# Edits to a minibinder against a bacterial DUF3630 family protein

The target was a bacterial DUF3630 family protein.

Target sequence: MNIYQVRLDKEAVSLAIRGDIDVDRFDDFAEPLAVALDCRVLERQWGADRHQWLLDFEGCRLWLNFEFYGDVAWLASDREEDLEVLEFLASLLKPLIREEQP

Starting minibinder: SAEERRKRYEGLNPEELLEVLMEDQNDMDDSFLALRNPGYRAGKRKRKKEELLEDIEDALEVIRENGFEEELSSEVDKLERMRDRILKQ

All structures here were modelled, so every binding effect is a prediction rather than a measurement.

## Step 1: V20A and A42P

Predicted binding by the V20A and A42P variant trailed far behind that of the starting design. The binder's Val20, in helix 2, had no consistent contact with the target, while its loop residue Ala42 rested against target Asp9. The variant could not be placed reliably. Proline restricts the backbone and may have distorted the loop, though shrinking Val20 could also have loosened the binder's fold. Neither edit was kept.

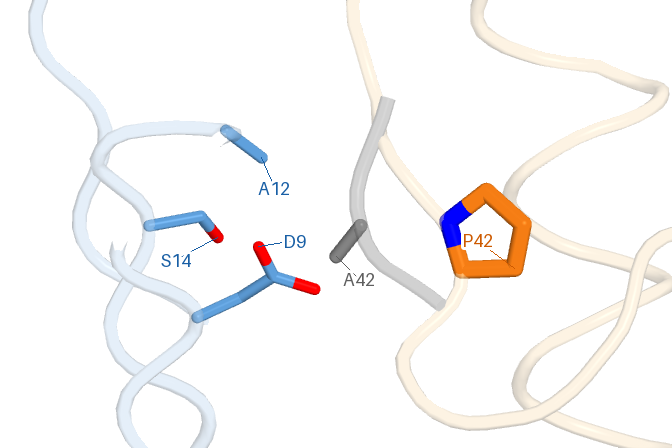
A42P is laid onto the earlier design's pose, with the old side chain in gray, the new one in orange and target Asp9, Ala12 and Ser14 in blue. In every panel, a dashed line is a polar contact in that particular model; the text follows the consensus of the predictions, so the two can differ.

## Step 2: R36F and K46F

Honestly, the R36F and K46F mutant looked like a large setback in the model. Binder Arg36, in helix 2, had formed salt bridges with target Asp49 and Glu67, although it also sat near the like charge of target Arg50. The binder's loop residue Lys46 had no regular partner. Trading both positive charges for aromatic rings left no convincing complex, so I could not tell which edit did the damage. Both were dropped.

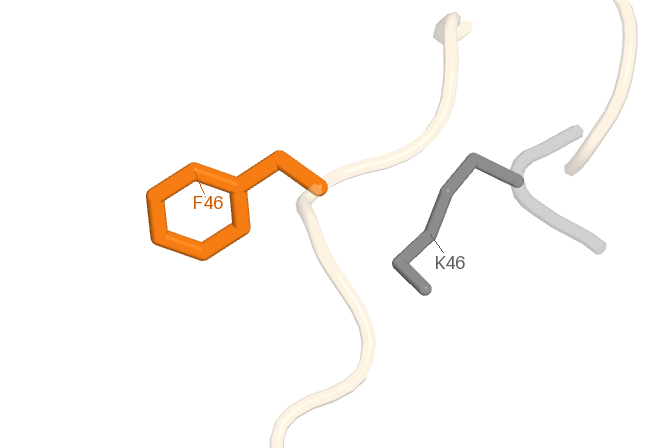
K46F is laid onto the earlier pose, with no target residue close enough to be drawn.

## Step 3: N26S and K78L

For N26S with K78L, the predicted outcome was a large loss of affinity. Binder Asn26, in helix 2, had hydrogen-bonded to target Arg7, and binder Lys78, in helix 4, had lain against target Gly70 and paired with Asp71. Serine has less reach than asparagine, and leucine cannot make a salt bridge. Either loss might explain why the variant found no clear position, and the starting design stayed.

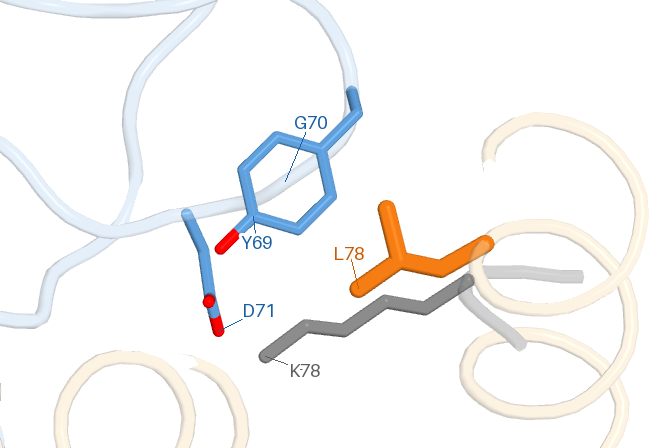
K78L is overlaid on the earlier pose beside target Tyr69, Gly70 and Asp71.

## Step 4: F32Y and R81K

With F32Y and R81K, computed binding fell far short of the best design so far. Both binder positions had engaged the target's loop residue Tyr69: Phe32 packed against it from helix 2, and Arg81 hydrogen-bonded to its backbone from helix 4. An added hydroxyl and a shorter cation sound mild, yet the binding mode became uncertain, suggesting a demanding fit around that tyrosine. The pair was discarded.

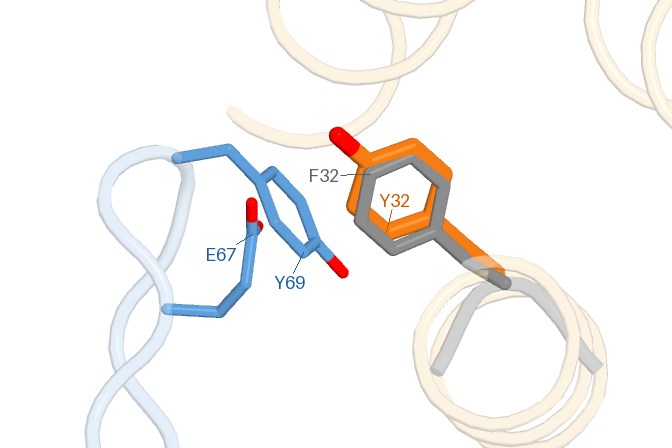
F32Y is shown with target Glu67 and Tyr69.

## Step 5: F32R and R81W

The F32R and R81W mutant looked much worse in the prediction. The binder still offered an aromatic ring and an arginine, but at exchanged positions, and it no longer docked convincingly. Perhaps arginine was a poor substitute for the ring against target Tyr69, or the bulky tryptophan could not reproduce the hydrogen bond to that residue's backbone. Neither edit went forward.

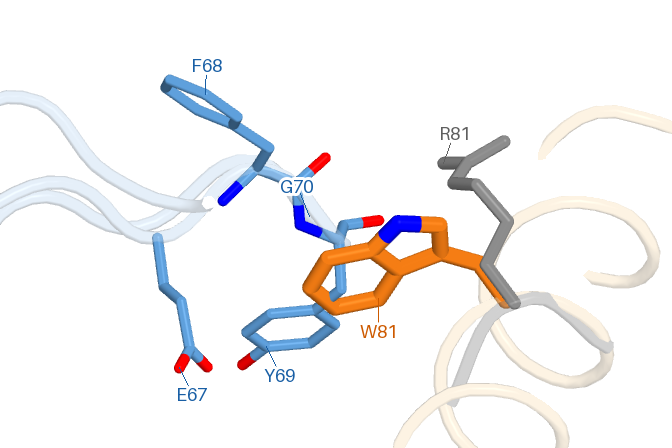
R81W is superimposed on the earlier pose with target Glu67, Phe68, Tyr69 and Gly70.

## Step 6: N26A and R36K

The prediction for N26A with R36K was a steep drop in affinity. Alanine lacks the amide with which binder Asn26 had hydrogen-bonded to target Arg7. Lysine kept the charge of binder Arg36 but not its broad guanidinium group, which had spanned target Asp49 and Glu67. With no trustworthy complex and two edits at once, I could not separate the effects. Both were set aside.

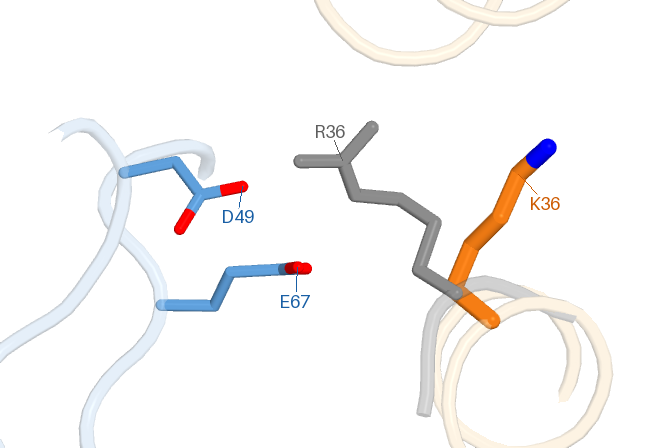
R36K is laid onto the earlier pose next to target Asp49 and Glu67.

## Step 7: F32D and R85E

Modelled binding by the F32D and R85E variant lagged far behind the best design so far. Binder Phe32 had leaned on target Tyr69, and binder Arg85, in helix 4, on both Phe68 and Tyr69. The edits put two carboxylates opposite an aromatic stretch flanked by the target's acidic Glu67 and Asp71. Lost packing and charge repulsion were plausible reasons for the ill-defined complex, and the variant was dropped.

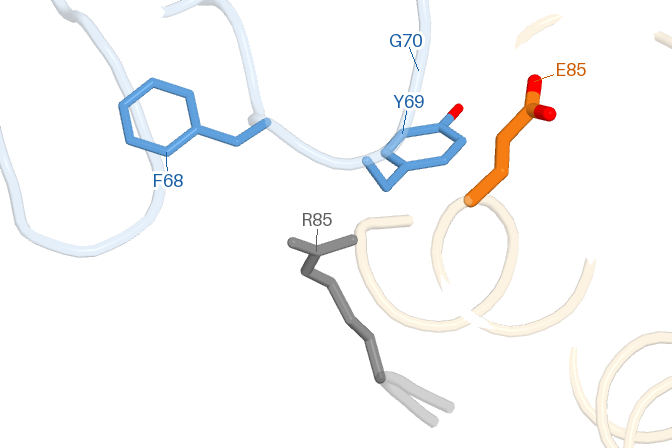
R85E is overlaid on the earlier pose with target Phe68, Tyr69 and Gly70.

## Step 8: D29T and D30Y

Frankly, the D29T and D30Y mutant looked like a long slide backward in the model. On the binder's helix 2, Asp29 had hydrogen-bonded to target Tyr69, and Asp30 had formed a salt bridge with target Arg7. Threonine might have relieved repulsion from nearby target Asp71, but tyrosine could not preserve the salt bridge. No dependable arrangement emerged, and both aspartates stayed.

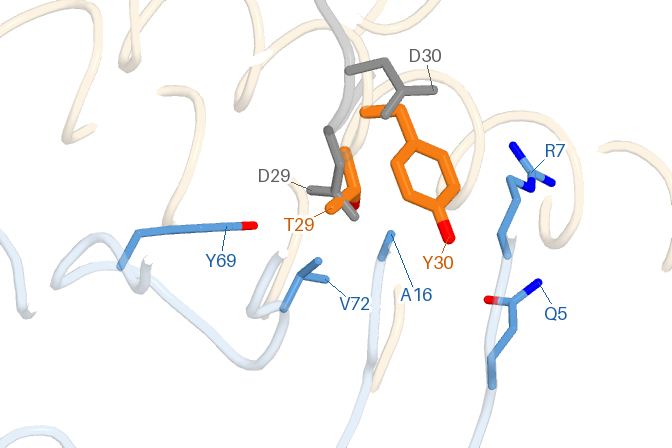
D30Y and D29T are shown with target Gln5, Arg7, Ala16, Tyr69 and Val72.

## Step 9: L18S and S74K

For L18S with S74K, the predicted outcome was a gain of affinity. Neither binder position, 18 in helix 2 or 74 in helix 4, touched the target consistently before or after. Elsewhere, binder Asp29 gained packing against target Tyr69. The helices may have settled a little differently, but the contacts did not really explain the gain, and neither edit could be credited alone. Both were carried forward in the new best design so far.

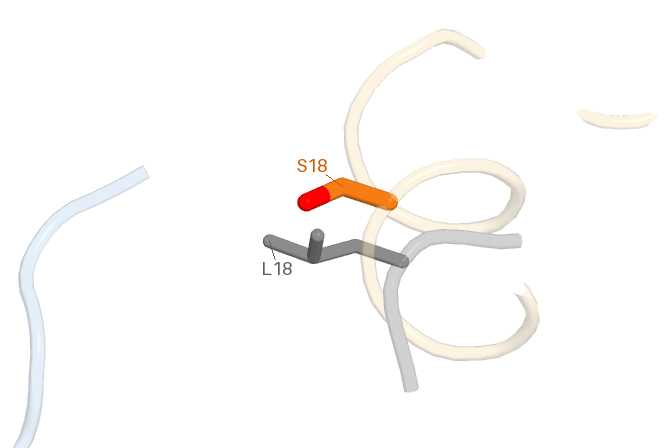
L18S is shown with no target residue near enough to be drawn.

## Step 10: L33V and R36K

Adding L33V and R36K left predicted binding far below that of the best design so far. Binder Leu33, in helix 2, had nestled against target Glu67, Tyr69 and Trp74. Valine is shorter and less comfortable in a helix, so it may have underfilled that site, while lysine may have altered the salt bridges to target Asp49 and Glu67. The model was too uncertain to confirm either idea, and neither edit was retained.

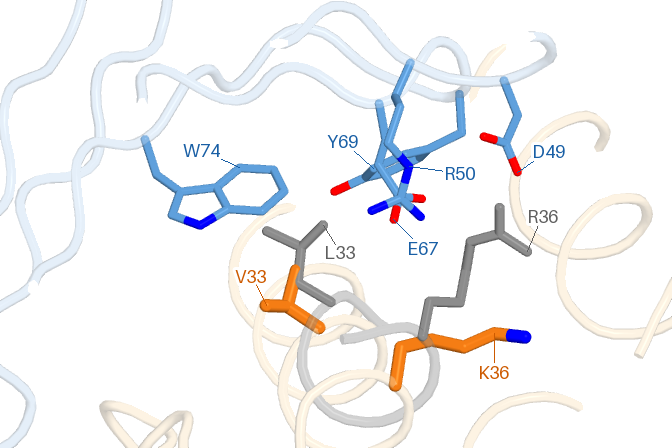
L33V and R36K are laid onto the earlier pose with target Asp49, Arg50, Glu67, Tyr69 and Trp74.

## Step 11: F32V and L33F

As modelled, the F32V and L33F mutant looked considerably worse. These binder neighbours had shared target Tyr69, with Leu33 also reaching target Glu67 and Trp74. Both remained hydrophobic, but one shrank as the other grew, and the binder lost its well-defined seat. I took this to suggest that the patch depended on shape as well as greasiness. The edits were discarded.

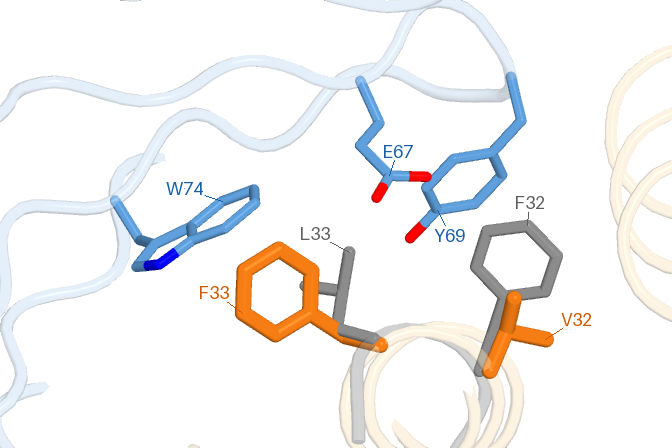
L33F and F32V are superimposed on the earlier pose with target Glu67, Tyr69 and Trp74.

## Step 12: M22R and R36F

The prediction for M22R with R36F was higher affinity. Binder Met22, in helix 2, had by then only grazed target Glu100, and the new arginine merely brushed Glu100 and Pro102. Binder Phe36 gave up the salt bridges to target Asp49 and Glu67, and its backbone hydrogen-bonded to target Arg50. Meanwhile, binder Arg85 gained packing and a salt bridge with target Asp49, though it also came near Arg50.

Removing one positive charge beside target Arg50 may have helped while another binder arginine took over the acidic partner. Still, R36F had fared badly alongside K46F in step 2, so its effect could not be judged apart from its company. Both edits joined the best design so far.

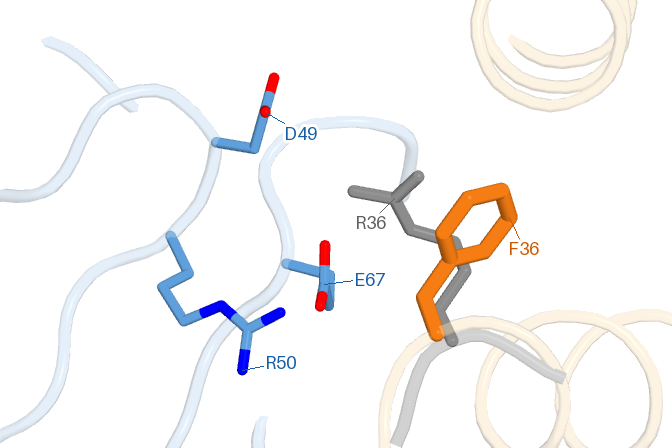
R36F is shown with target Asp49, Arg50 and Glu67.

## Step 13: R22H and N26S

Computed binding by the R22H and N26S variant trailed the best design so far by a wide margin. Binder Arg22 had only skimmed the target's tail, whereas binder Asn26 now lay against target Arg7 and hydrogen-bonded to Arg18. A serine too short to span those strand residues would fit step 3 as well, but the complex was poorly defined and histidine could have contributed. Both edits were dropped.

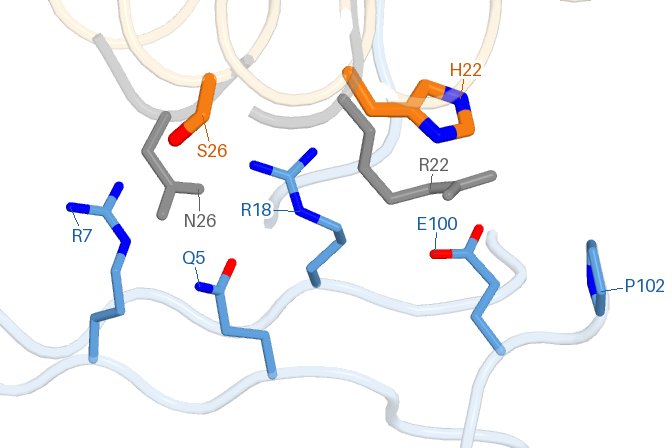
N26S and R22H are overlaid on the earlier pose with target Gln5, Arg7, Arg18, Glu100 and Pro102.

## Step 14: F32V and R85L

Honestly, the F32V and R85L mutant looked like a major setback in the prediction. Valine removed the binder ring that had met target Tyr69. Leucine removed the charge of binder Arg85, which by this point paired with both target Asp49 and Glu67. With binder Arg36 already gone, those acids may have been left without a counter-charge from the binder. No reliable docking remained, and the pair was rejected.

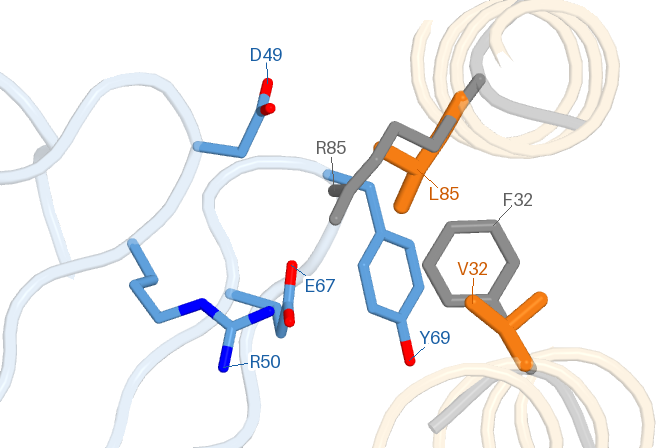
R85L and F32V are laid onto the earlier pose with target Asp49, Arg50, Glu67 and Tyr69.

## Step 15: Q25K and R41H

For Q25K with R41H, the predicted outcome was a sharp loss of affinity. Binder Gln25, in helix 2, had rested on target Arg18, where a lysine would probably be repelled. The binder's loop residue Arg41 had hydrogen-bonded to the backbone of target Glu11 and touched Ala12, a reach that histidine might not manage. The variant's placement was unresolved, and neither edit was kept.

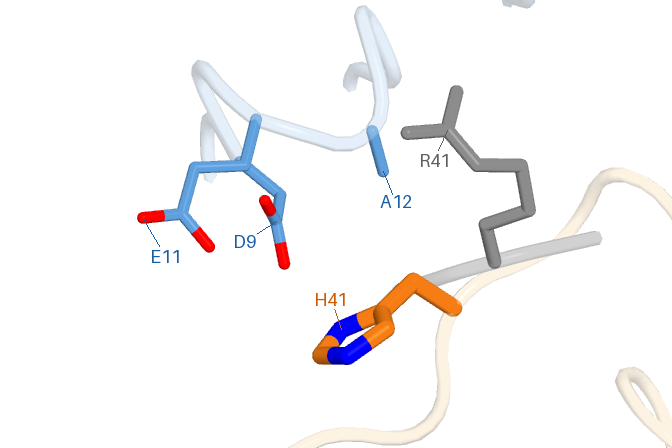
R41H is superimposed on the earlier pose with target Asp9, Glu11 and Ala12.

## Step 16: N26W and K44E

With N26W and K44E, binding was expected to be far weaker than for the best design so far. Tryptophan may have crowded target Arg7 and Arg18, which the binder's compact Asn26 had engaged together. Binder Lys44, in the loop, had no lasting target contact, although reversing its charge could have mattered indirectly. The model offered no credible complex, and the edits went no further.

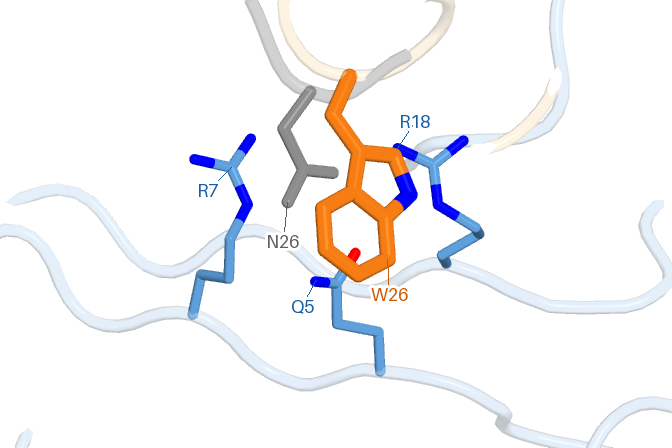
N26W is overlaid on the earlier pose with target Gln5, Arg7 and Arg18.

## Step 17: L33S and M82F

The L33S and M82F mutant looked far poorer in the calculation. Serine took away most of the nonpolar surface that binder Leu33 had presented to target Glu67, Tyr69 and Trp74. In helix 4, a rigid ring replaced the binder's flexible Met82, another partner of target Tyr69. A gap at one site or crowding at the other could account for the uncertain docking. Both edits were discarded.

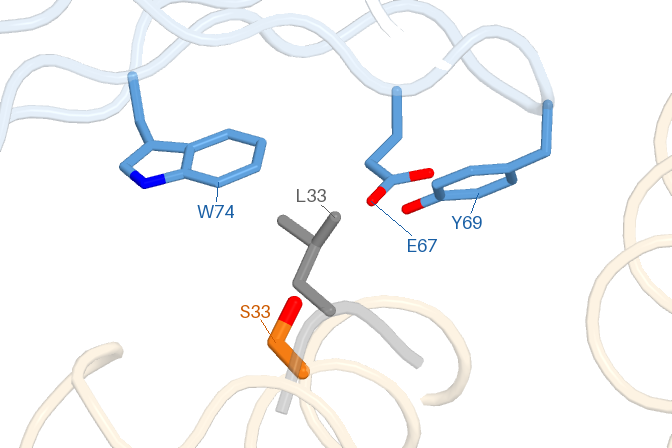
L33S is laid onto the earlier pose with target Glu67, Tyr69 and Trp74.

## Step 18: R81F and M82Y

The prediction for R81F with M82Y was a large fall in affinity. Binder Arg81 and Met82 had both pressed against target Tyr69, with the arginine also hydrogen-bonding to its backbone. A phenylalanine side chain cannot donate that bond, and two adjacent rings may have fitted the target loop badly. The variant had no clear binding mode and was set aside.

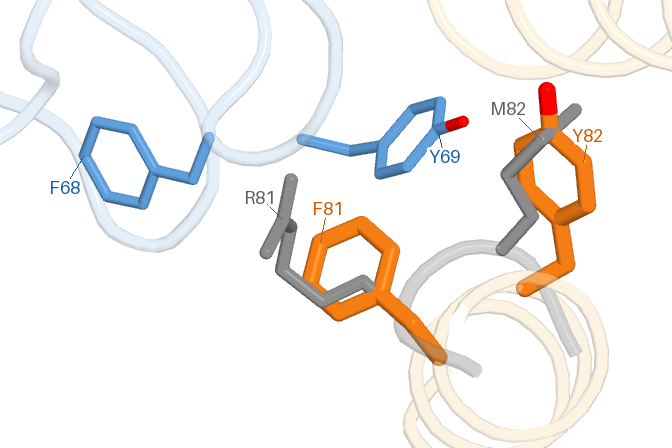
R81F and M82Y are shown with target Phe68 and Tyr69.

## Step 19: D30Q and R85Y

Predicted binding by the D30Q and R85Y variant fell far below that of the best design so far. Binder Asp30 had paired with target Arg7, and binder Arg85 with target Asp49 and Glu67. Glutamine and tyrosine can hydrogen-bond but carry no charge, so losing salt bridges at two sites was a reasonable explanation for the unsettled complex. Neither edit was adopted.

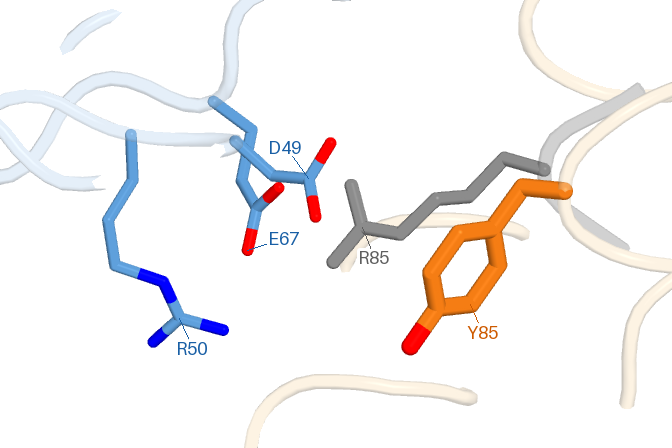
R85Y is superimposed on the earlier pose with target Asp49, Arg50 and Glu67.

## The final design

The best design overall came from step 12 and carried L18S, M22R, R36F and S74K. Its interface was modelled with confidence, and it was predicted to bind far better than the start.

Final sequence: SAEERRKRYEGLNPEELSEVLREDQNDMDDSFLALFNPGYRAGKRKRKKEELLEDIEDALEVIRENGFEEELSKEVDKLERMRDRILKQ

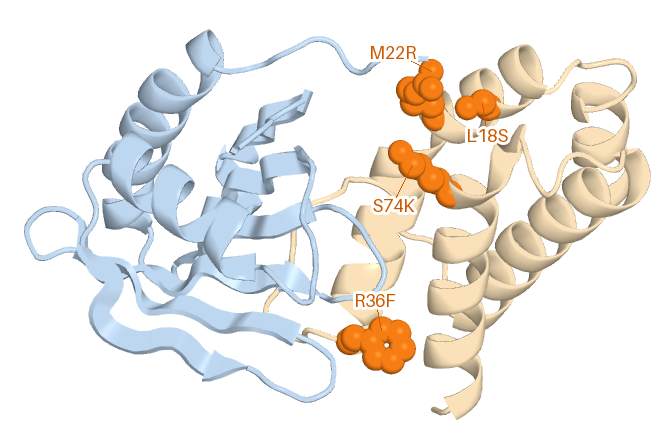
The whole final complex is shown with the target in pale blue, the binder in pale orange and the side chains that differ from the start as orange spheres.

## What this target wants from a binder

The predictions favored close packing around target Tyr69. The binder supplied it with an aromatic Phe32, a medium-sized aliphatic Leu33 that also reached target Trp74, a flexible Met82, and the long chains of Lys78 and Arg81. Around that centre they favored complementary charges: binder Asp30 and Asp29 against target Arg7 and Arg18, binder Lys78 against target Asp71, and binder Arg85 against target Asp49 and Glu67.

Neutral amides at binder positions 25 and 26 appeared to suit the target's Arg7 and Arg18. In the binder's loop, Asn37 and Tyr40 covered target Trp74, Arg41 reached the backbone of target Glu11, and the small Ala42 and Gly43 lay against target Asp9. Binder position 36 could do without a positive charge, at least in a design with Arg22 and with Arg85 serving the nearby acids.

The predictions disfavored variants that resized the side chains around target Tyr69, brought new acids toward that loop, replaced binder Asn26, or removed the charge from binder position 30, 78 or 85. Because every step changed two residues, these preferences remained inferences. The favored edits lay mostly at or beyond the rim of the interface and left the binder's side chains around target Tyr69 intact.